Nanobody substitutions against a GIY-YIG domain-containing protein

Target, a GIY-YIG domain-containing protein from Alphaproteobacteria (possibly a single domain of it): MNSLISWKGPFQLSKLYENRIPFGPGVYRLLSDANDPNSVVYIGAAANLRHEYQREVEVHAQVRMAKASAFAFAETPFANDQAVKLIESYRRRHGRKPLLNSGF

Starting binder, a nanobody of 124 residues: QVQLQESGGGLVQAGGSLRLSCATSTHLSRIIYMAWFRQAPGKEREFVAVLDVLDGSTDYANSVKNRFTISRDNAKNTVYLQMNSLKPEDTAVYYCAAYYRASSGGLSSLKKNWGQGTQVTVSS

Predicted complex (target, then binder):
Amino acid sequence: MNSLISWKGPFQLSKLYENRIPFGPGVYRLLSDANDPNSVVYIGAAANLRHEYQREVEVHAQVRMAKASAFAFAETPFANDQAVKLIESYRRRHGRKPLLNSGF
Amino acid sequence: QVQLQESGGGLVQAGGSLRLSCATSTHLSRIIYMAWFRQAPGKEREFVAVLDVLDGSTDYANSVKNRFTISRDNAKNTVYLQMNSLKPEDTAVYYCAAYYRASSGGLSSLKKNWGQGTQVTVSS
């Protein structure tokens, strides 16, 4: 299952890495620690990964204490369906949704 | 979308106190961060305070630290800014902001919404 998803990153939320994020649709993960792949705090789907990355960078810059500090992604035309499956897989493994998913 | 309404502004003497309120159109648990910004005439809007709704942690601009306190009342879906030891340089329009993730067509998107603002005037 996970071997079929070509994850890129994680990239620390900074303008320096913006050009590494494509404009197309995909799924993404927000991490609280770029060096800890288990530090996932949010799983989402975006119609435009770069635009979503840019919004996350803006919030990270404005809110010094923000939980999300890094962004990993995978391009897919089926972003919504894939995000639902990834959140369900996370919930089965951890007994809950990612921290920031549970607030919505 | 999340709608925000500020209240509690007014005219106050230097050294005085005010409490601003920001009522939200949704349960606070649907919001990631609530923040206050302010804008003095001829200046850019500047950060004042922020509350992480999930864990309750807070942060403040250095200019207001130890004088201002951000807090919340979940039952009223309202966030407050208690302003003590007010100075003339605190004179500004104060805006609350909400940072939240919304689903639109099944896709998540990070959003930032502002209230209309409330005037605070501190006289010497």

Residues were numbered sequentially along each chain, without an antibody numbering scheme. All structures and effects on binding came from computer prediction, and none from a laboratory test.

The site included a helical stretch of the target from Glu52 to Gln62, the following loop from Val63 to Lys67, and strands carrying Tyr28, Tyr42 and Ala45. In the starting model, the binder's CDR3 lay against the helix and strands, while CDR1 and CDR2 met the loop. Each variant was made from, and compared with, the best design so far, called the current lead.

1. Glutamate in place of Tyr33 in CDR1, with phenylalanine in place of Ser109 in CDR3, was predicted to impair binding severely. The variant had no reliable pose. Tyr33 had rested against target Val59, Val63 and Ala66 and hydrogen-bonded to the backbone of target Lys67, whereas Ser109 had only grazed the helix. A carboxylate probably suited that nonpolar patch poorly, though the added bulk at 109 could also have interfered. The starting design remained the current lead.

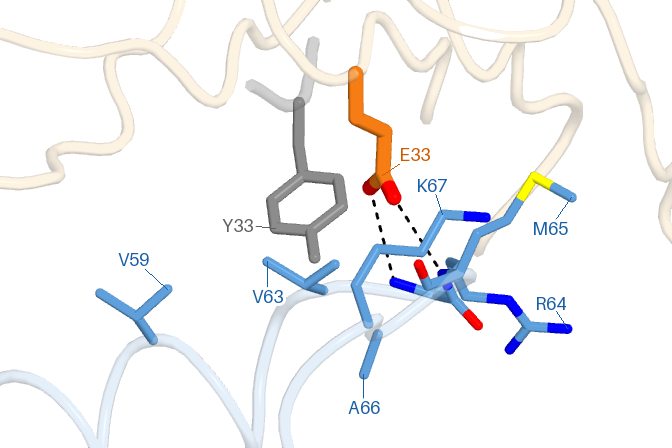
Glutamate in place of binder Tyr33 near target Val59, Val63, Ala66 and Lys67, with the old side chain gray, the new one orange and target residues blue. The close-ups each come from a single predicted structure, whose polar contacts are dashed; a bond that most other predictions lack is treated as absent in the text.

2. With arginine in place of Ser103 and phenylalanine in place of Leu107, both in CDR3, the modelled interaction got stronger. Phe107 covered the same target residues as leucine had, Ala45, Ala46, Ala47 and Asn80, and a flat ring may have fitted these small side chains better. Neither residue at 103 held a steady contact. Elsewhere, binder Ser109 gained a hydrogen bond to target Arg55, and binder Lys112 a salt bridge to target Glu58. Both substitutions were carried forward.

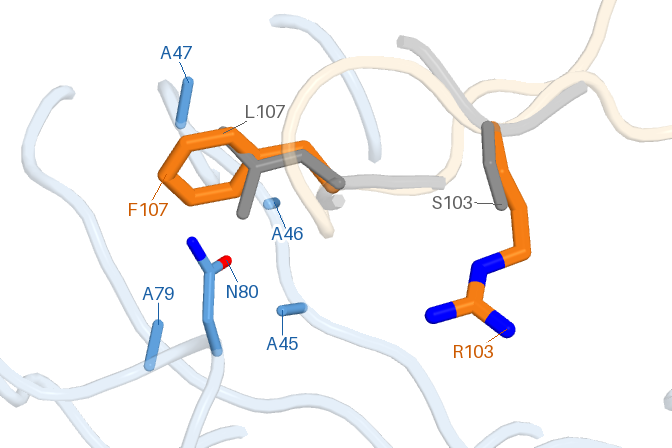
Phenylalanine in place of binder Leu107 and arginine in place of Ser103, with target Ala45, Ala46, Ala47 and Asn80.

3. A variant with histidine in place of Tyr33 and lysine in place of Gly105 underperformed in silico. The smaller ring at 33 still touched target Val63 but lost Ala66 and the hydrogen bond to the Lys67 backbone. In CDR3, Lys105 kept the backbone hydrogen bond that glycine had made to target Asn80. The visible losses therefore pointed to position 33, without isolating it. Neither change was kept.

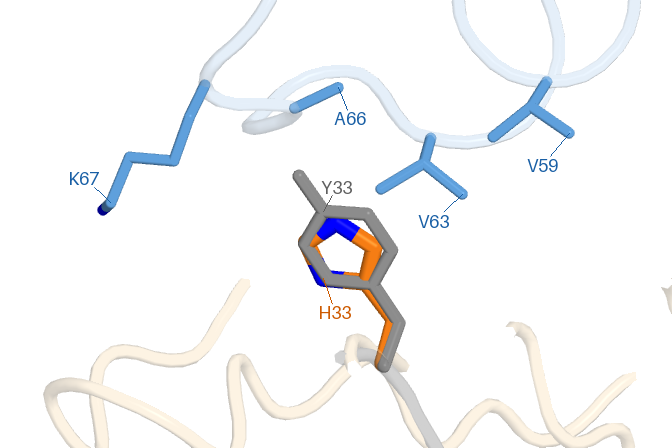
Histidine in place of binder Tyr33, with target Val59, Val63, Ala66 and Lys67.

4. Valine in place of Arg30 in CDR1 and isoleucine in place of Asp52 in CDR2 were together predicted to destabilize the complex. Position 30 was marginal to the interface before and after. Ile52 traded the aspartate's salt bridge with target Lys67 for packing against Met65 and Lys67, and binder Tyr33 lost contact with target Val63. Nonpolar contact apparently did not make up for the charge pair, and the current lead stood.

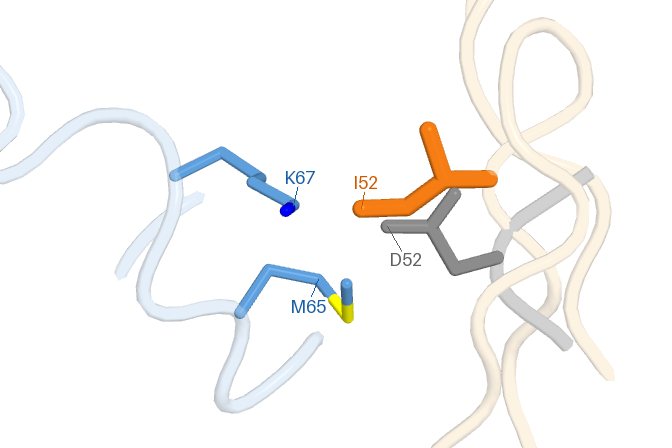
Isoleucine in place of binder Asp52, with target Met65 and Lys67.

5. Valine in place of Leu51 in CDR2, combined with tyrosine in place of Leu110 in CDR3, was inferior by the score. Either residue at 51 merely brushed target Met65. Tyr110 retained the backbone hydrogen bond to target Glu52, added one to Arg55 and lay against Arg55 and Val59, but no longer against Glu56. Binder Tyr33 also reached target Met65. These mixed changes gave no clear explanation, and the variant was dropped.

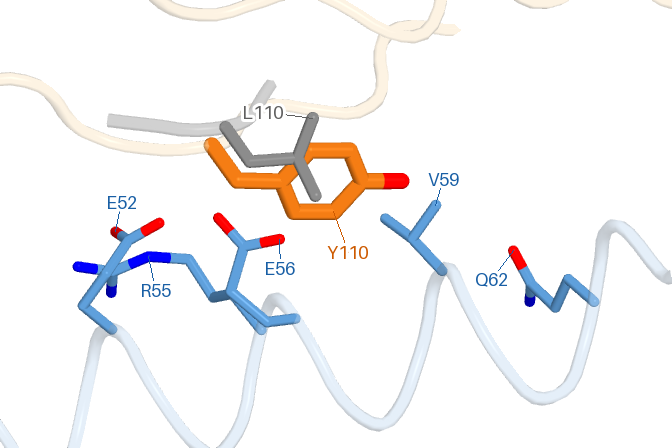
Tyrosine in place of binder Leu110, with target Glu52, Arg55, Glu56 and Val59.

6. Phenylalanine in place of Tyr99 and alanine in place of Leu110, both in CDR3, were predicted to improve binding. Phe99 gave up a hydrogen bond to target Gln62 and packed against it instead, along with Val59 and Val63. Ala110 kept the backbone bond to target Glu52 and the contact with Arg55, but lost Glu56 and Val59. Binder Arg101 and Ser108 gained hydrogen bonds to target Tyr28, and Arg101 met target Phe104, while binder Ser109 lost its bond to target Arg55. Trimming the side chains may have let the loop settle differently. This became the current lead.

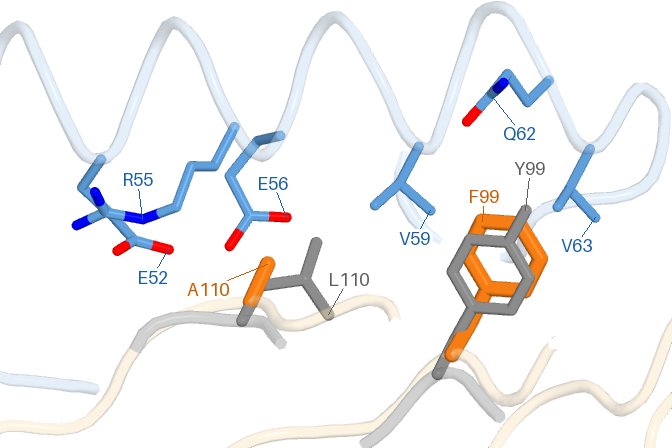
Alanine in place of binder Leu110 and phenylalanine in place of Tyr99, with target Glu52, Arg55, Val59, Gln62 and Val63.

7. The modelled interaction got weaker with serine in place of Arg103 and leucine in place of Phe107, which restored the starting residues. In the current lead, Arg103 had packed against target Phe104 and hydrogen-bonded to its backbone, whereas serine hardly reached it. Leu107 covered target Ala45 to Ala47 but missed Asn80, and binder Ser108 lost a hydrogen bond to target Tyr28. Arg103 and Phe107 were retained, their separate contributions still unknown.

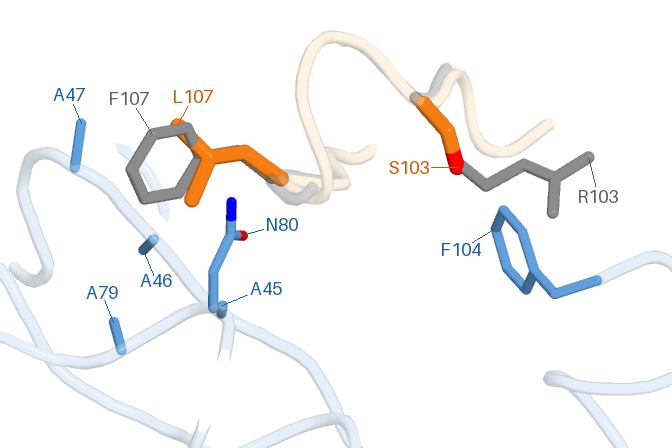
Leucine in place of binder Phe107 and serine in place of Arg103, with target Ala45 to Ala47, Asn80 and Phe104.

8. Glycine in place of Ser29 in CDR1, with valine in place of Arg101 in CDR3, underperformed badly in silico. The model could not place this variant with confidence. Ser29 had been peripheral, but Arg101 had formed salt bridges with target Glu52 and Glu56, hydrogen-bonded to Tyr28 and leaned on Tyr42 and Phe104. Valine had neither the reach nor the charge for that role, making it the likelier cause. Both changes were discarded.

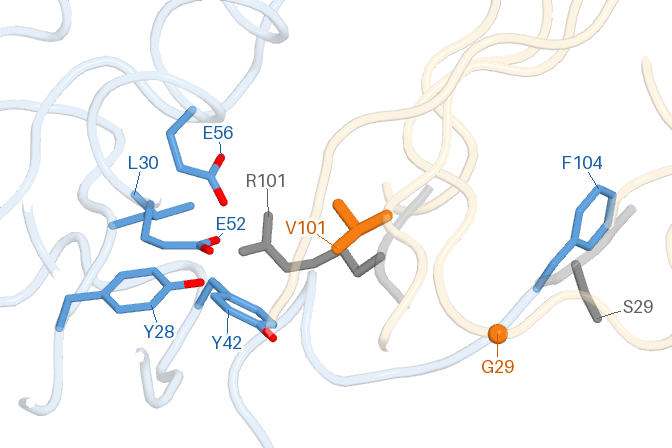
Valine in place of binder Arg101 and glycine in place of Ser29, with target Tyr28, Tyr42, Glu52, Glu56 and Phe104.

9. Methionine in place of Leu54 in CDR2 and glycine in place of Arg101 were predicted to destabilize the complex greatly. Again no dependable pose emerged. Leu54 had packed against target Leu99, a job methionine might plausibly have done. Glycine, however, left no side chain to meet the target's glutamates and tyrosines, which again cast suspicion on position 101. The current lead was unchanged.

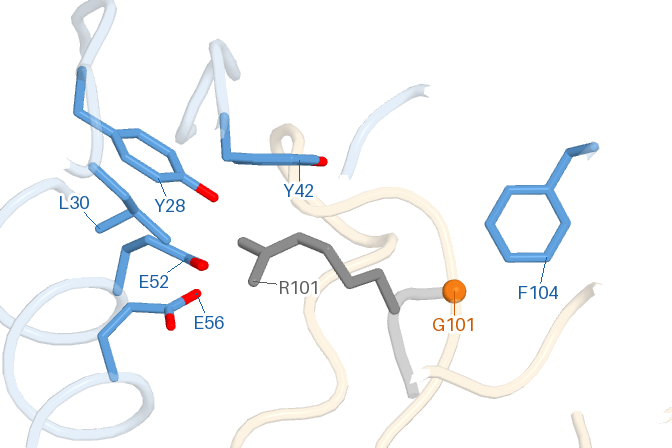
Glycine in place of binder Arg101, with target Tyr28, Tyr42, Glu52 and Glu56.

10. Arginine in place of Ser57 in CDR2, with isoleucine in place of Lys112 in CDR3, outperformed the current lead in silico. Serine had only skimmed target Met65, whereas Arg57 hydrogen-bonded to its backbone, although this brought a positive charge near target Lys67. Ile112 gave up the lysine's salt bridge to target Glu58 and its contacts with Gln62, and packed on Val59. Binder Phe37, in the framework, now met target Gln62, and binder Ser109 met target Arg55, while binder Arg101 left target Phe104. The new packing and backbone bond seemingly outweighed the losses, and both substitutions were adopted.

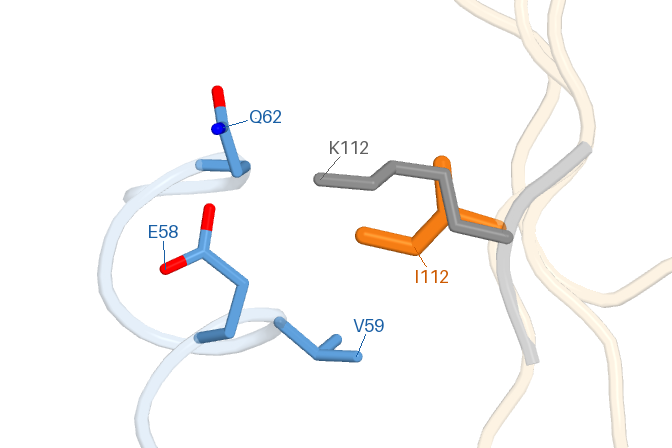
Isoleucine in place of binder Lys112, with target Glu58, Val59 and Gln62.

11. Isoleucine in place of Leu51 and serine in place of Ala110 gave a variant that was inferior by the score. Position 51 stayed at the fringe of target Met65. Ser110 preserved the backbone bond to target Glu52 but lost the packing against Arg55, and binder Ser108 lost its backbone bond to target Tyr28. A hydroxyl may have suited this spot less well than a plain methyl group, though the change at 51 could have contributed. Neither was kept.

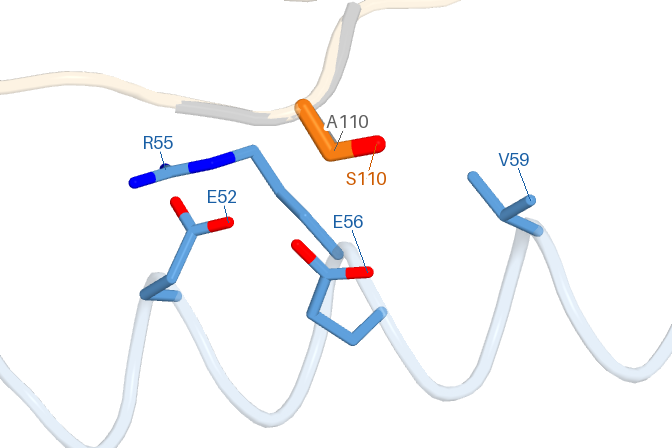
Serine in place of binder Ala110, with target Glu52, Arg55, Glu56 and Val59.

12. With tryptophan in place of Ile31 in CDR1 and tyrosine in place of Ala110, the modelled interaction got much weaker. No convincing pose was found. Ile31 had scarcely touched target Phe104, and Ala110 had sat against the target helix at Glu52 and Arg55. Crowding was plausible, but Tyr110 had been accommodated in variant 5, so the tryptophan or the intervening changes may have mattered too. The variant was set aside.

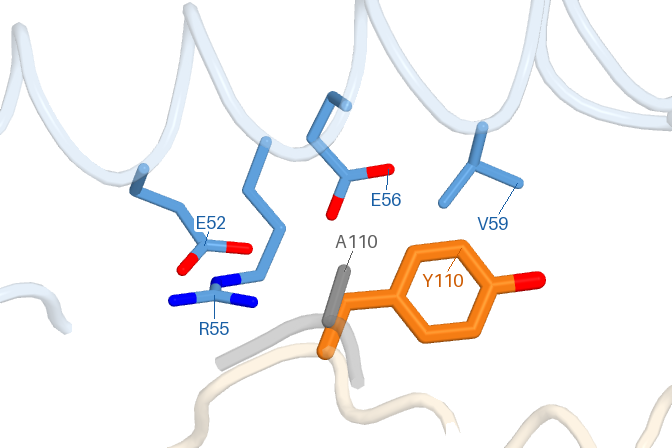
Tyrosine in place of binder Ala110, with target Glu52, Arg55, Glu56 and Val59.

13. Isoleucine in place of Ser29 and valine in place of Ile32, both in CDR1, left predicted binding about the same. Ile29 made only glancing contact near target Phe104, much as serine had. Val32 lost the isoleucine's packing against target Phe104 and just brushed Leu100. This edge of the interface appeared to tolerate modest changes, and the current lead stayed.

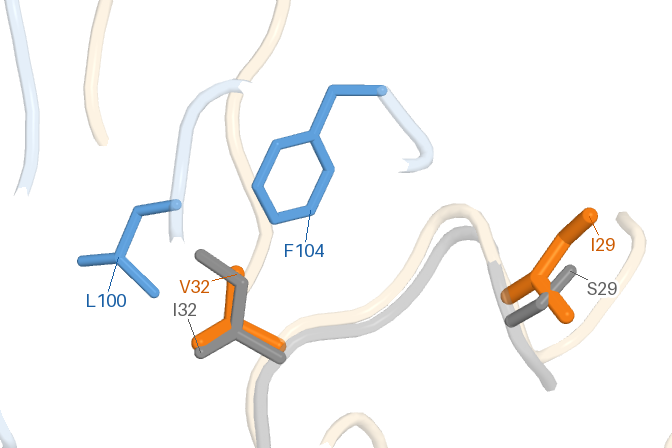
Valine in place of binder Ile32 and isoleucine in place of Ser29, with target Leu100 and Phe104.

14. Lysine in place of Tyr33, with valine in place of Ala110, was far inferior by the score. Lys33 kept contact with target Val63 but lost Ala66, and its hydrogen bond went to the backbone of Met65 instead of Lys67. Val110 added packing against target Glu56 and Val59. Binder Phe47 and Ser109 gained contacts, but binder Phe37, Val50 and Arg101 lost theirs with target Gln62, Met65 and Tyr28, respectively. A flexible cation was probably a poor replacement for the ring, though valine could have shared in the disturbance. Both were rejected.

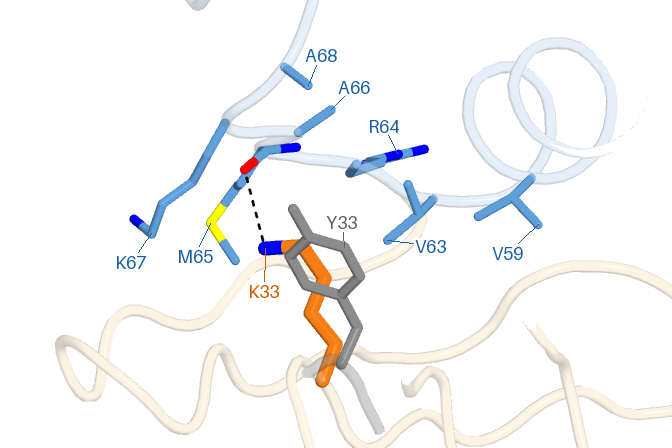
Lysine in place of binder Tyr33, with target Val63, Met65, Ala66 and Lys67.

15. Arginine in place of Tyr33 and aspartate in place of Ala110 were predicted to impair binding heavily. The pose was too uncertain to read new contacts from. Arginine put a charge where tyrosine had covered target Val63 and Ala66, and aspartate put a carboxylate at a position close to target Glu52 and Glu56. Either could have been responsible, and neither was carried forward.

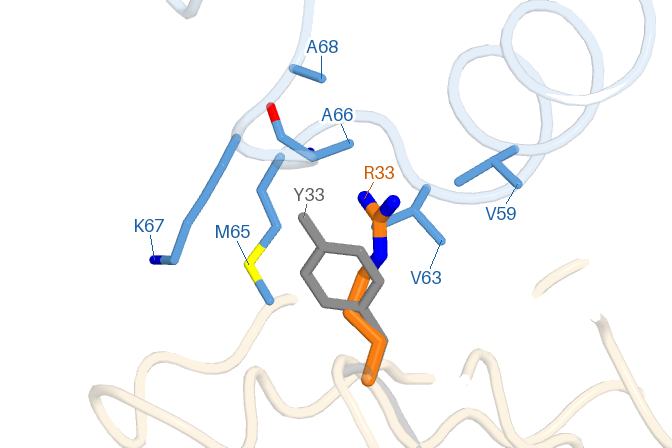
Arginine in place of binder Tyr33, laid onto the earlier design's pose, with target Val63, Met65, Ala66 and Lys67.

16. Tyrosine in place of Phe107 and proline in place of Ser108 underperformed by a wide margin in silico. Tyr107 still covered target Ala45 to Ala47 and also touched Asn80. Ser108 had hydrogen-bonded to target Tyr28 and Tyr42 and paired backbone to backbone with Ala45. Proline, lacking both a hydroxyl and an amide hydrogen, lost all of this and packed against target Phe104. Binder Phe99 also lost target Val63. New hydrogen bonds from binder Ser109 to target Glu52 and Arg55 apparently did not compensate, and the current lead held.

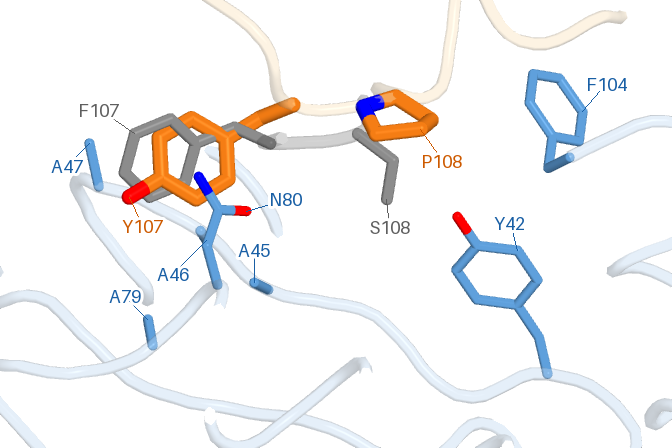
Tyrosine in place of binder Phe107 and proline in place of Ser108, with target Tyr42, Ala45 to Ala47, Asn80 and Phe104.

17. Alanine in place of Asp52 and leucine in place of Arg101 were predicted to destabilize the complex severely. This variant had no trustworthy pose. Alanine could not form the salt bridge to target Lys67, and leucine could supply neither the salt bridges to target Glu52 and Glu56 nor the hydrogen bonds to Tyr28 and Tyr42. The result agreed with earlier changes at both positions, and neither substitution was kept.

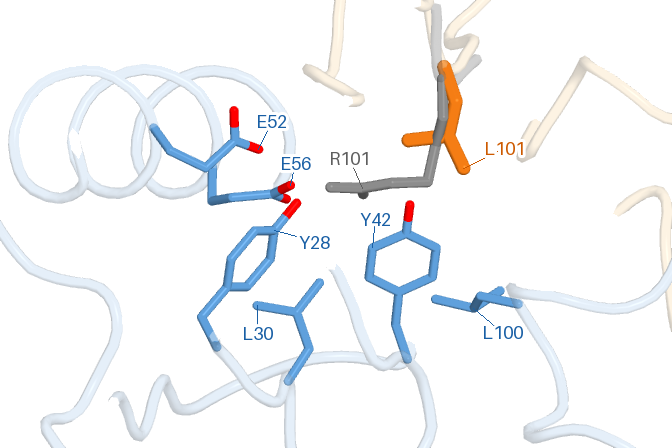
Leucine in place of binder Arg101, with target Tyr28, Tyr42, Glu52 and Glu56.

The best design overall was variant 10, which carried Arg57, Phe99, Arg103, Phe107, Ala110 and Ile112. It far outperformed the starting design in silico, and its interface was predicted with confidence.

Final sequence: QVQLQESGGGLVQAGGSLRLSCATSTHLSRIIYMAWFRQAPGKEREFVAVLDVLDGRTDYANSVKNRFTISRDNAKNTVYLQMNSLKPEDTAVYYCAAFYRARSGGFSSAKINWGQGTQVTVSS

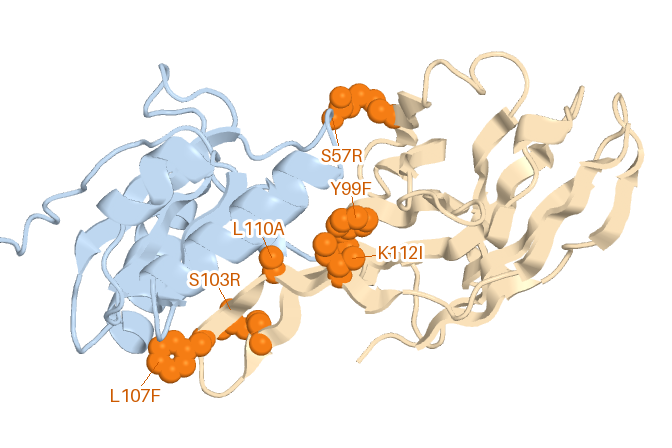
The whole final complex, with the target pale blue, the binder pale orange and side chains that differ from the start shown as orange spheres.

Because substitutions always came in pairs, preferences at single positions remained inferences. The predictions favored a long, positive arginine at binder position 101, reaching target Glu52, Glu56, Tyr28 and Tyr42, and a serine at 108, bonding to the same tyrosines and the Ala45 backbone. Against the target loop they favored tyrosine at binder position 33, covering target Val63 and Ala66, and aspartate at 52, facing target Lys67. Salt bridges from binder Asp55 to target Lys67 and from binder Asp59 to target Arg64 persisted but were never tested.

Around that core, the predictions favored nonpolar binder side chains: phenylalanine at 99 and isoleucine at 112 against target Val59, phenylalanine at 107 over the target's alanines, and a small alanine at 110 beside target Arg55. Arginines at binder positions 57 and 103 accompanied the gains. The changes to avoid, by these predictions, were uncharged residues at 101 or 52, charged residues or histidine at 33, proline at 108, and aromatic or polar side chains at 110.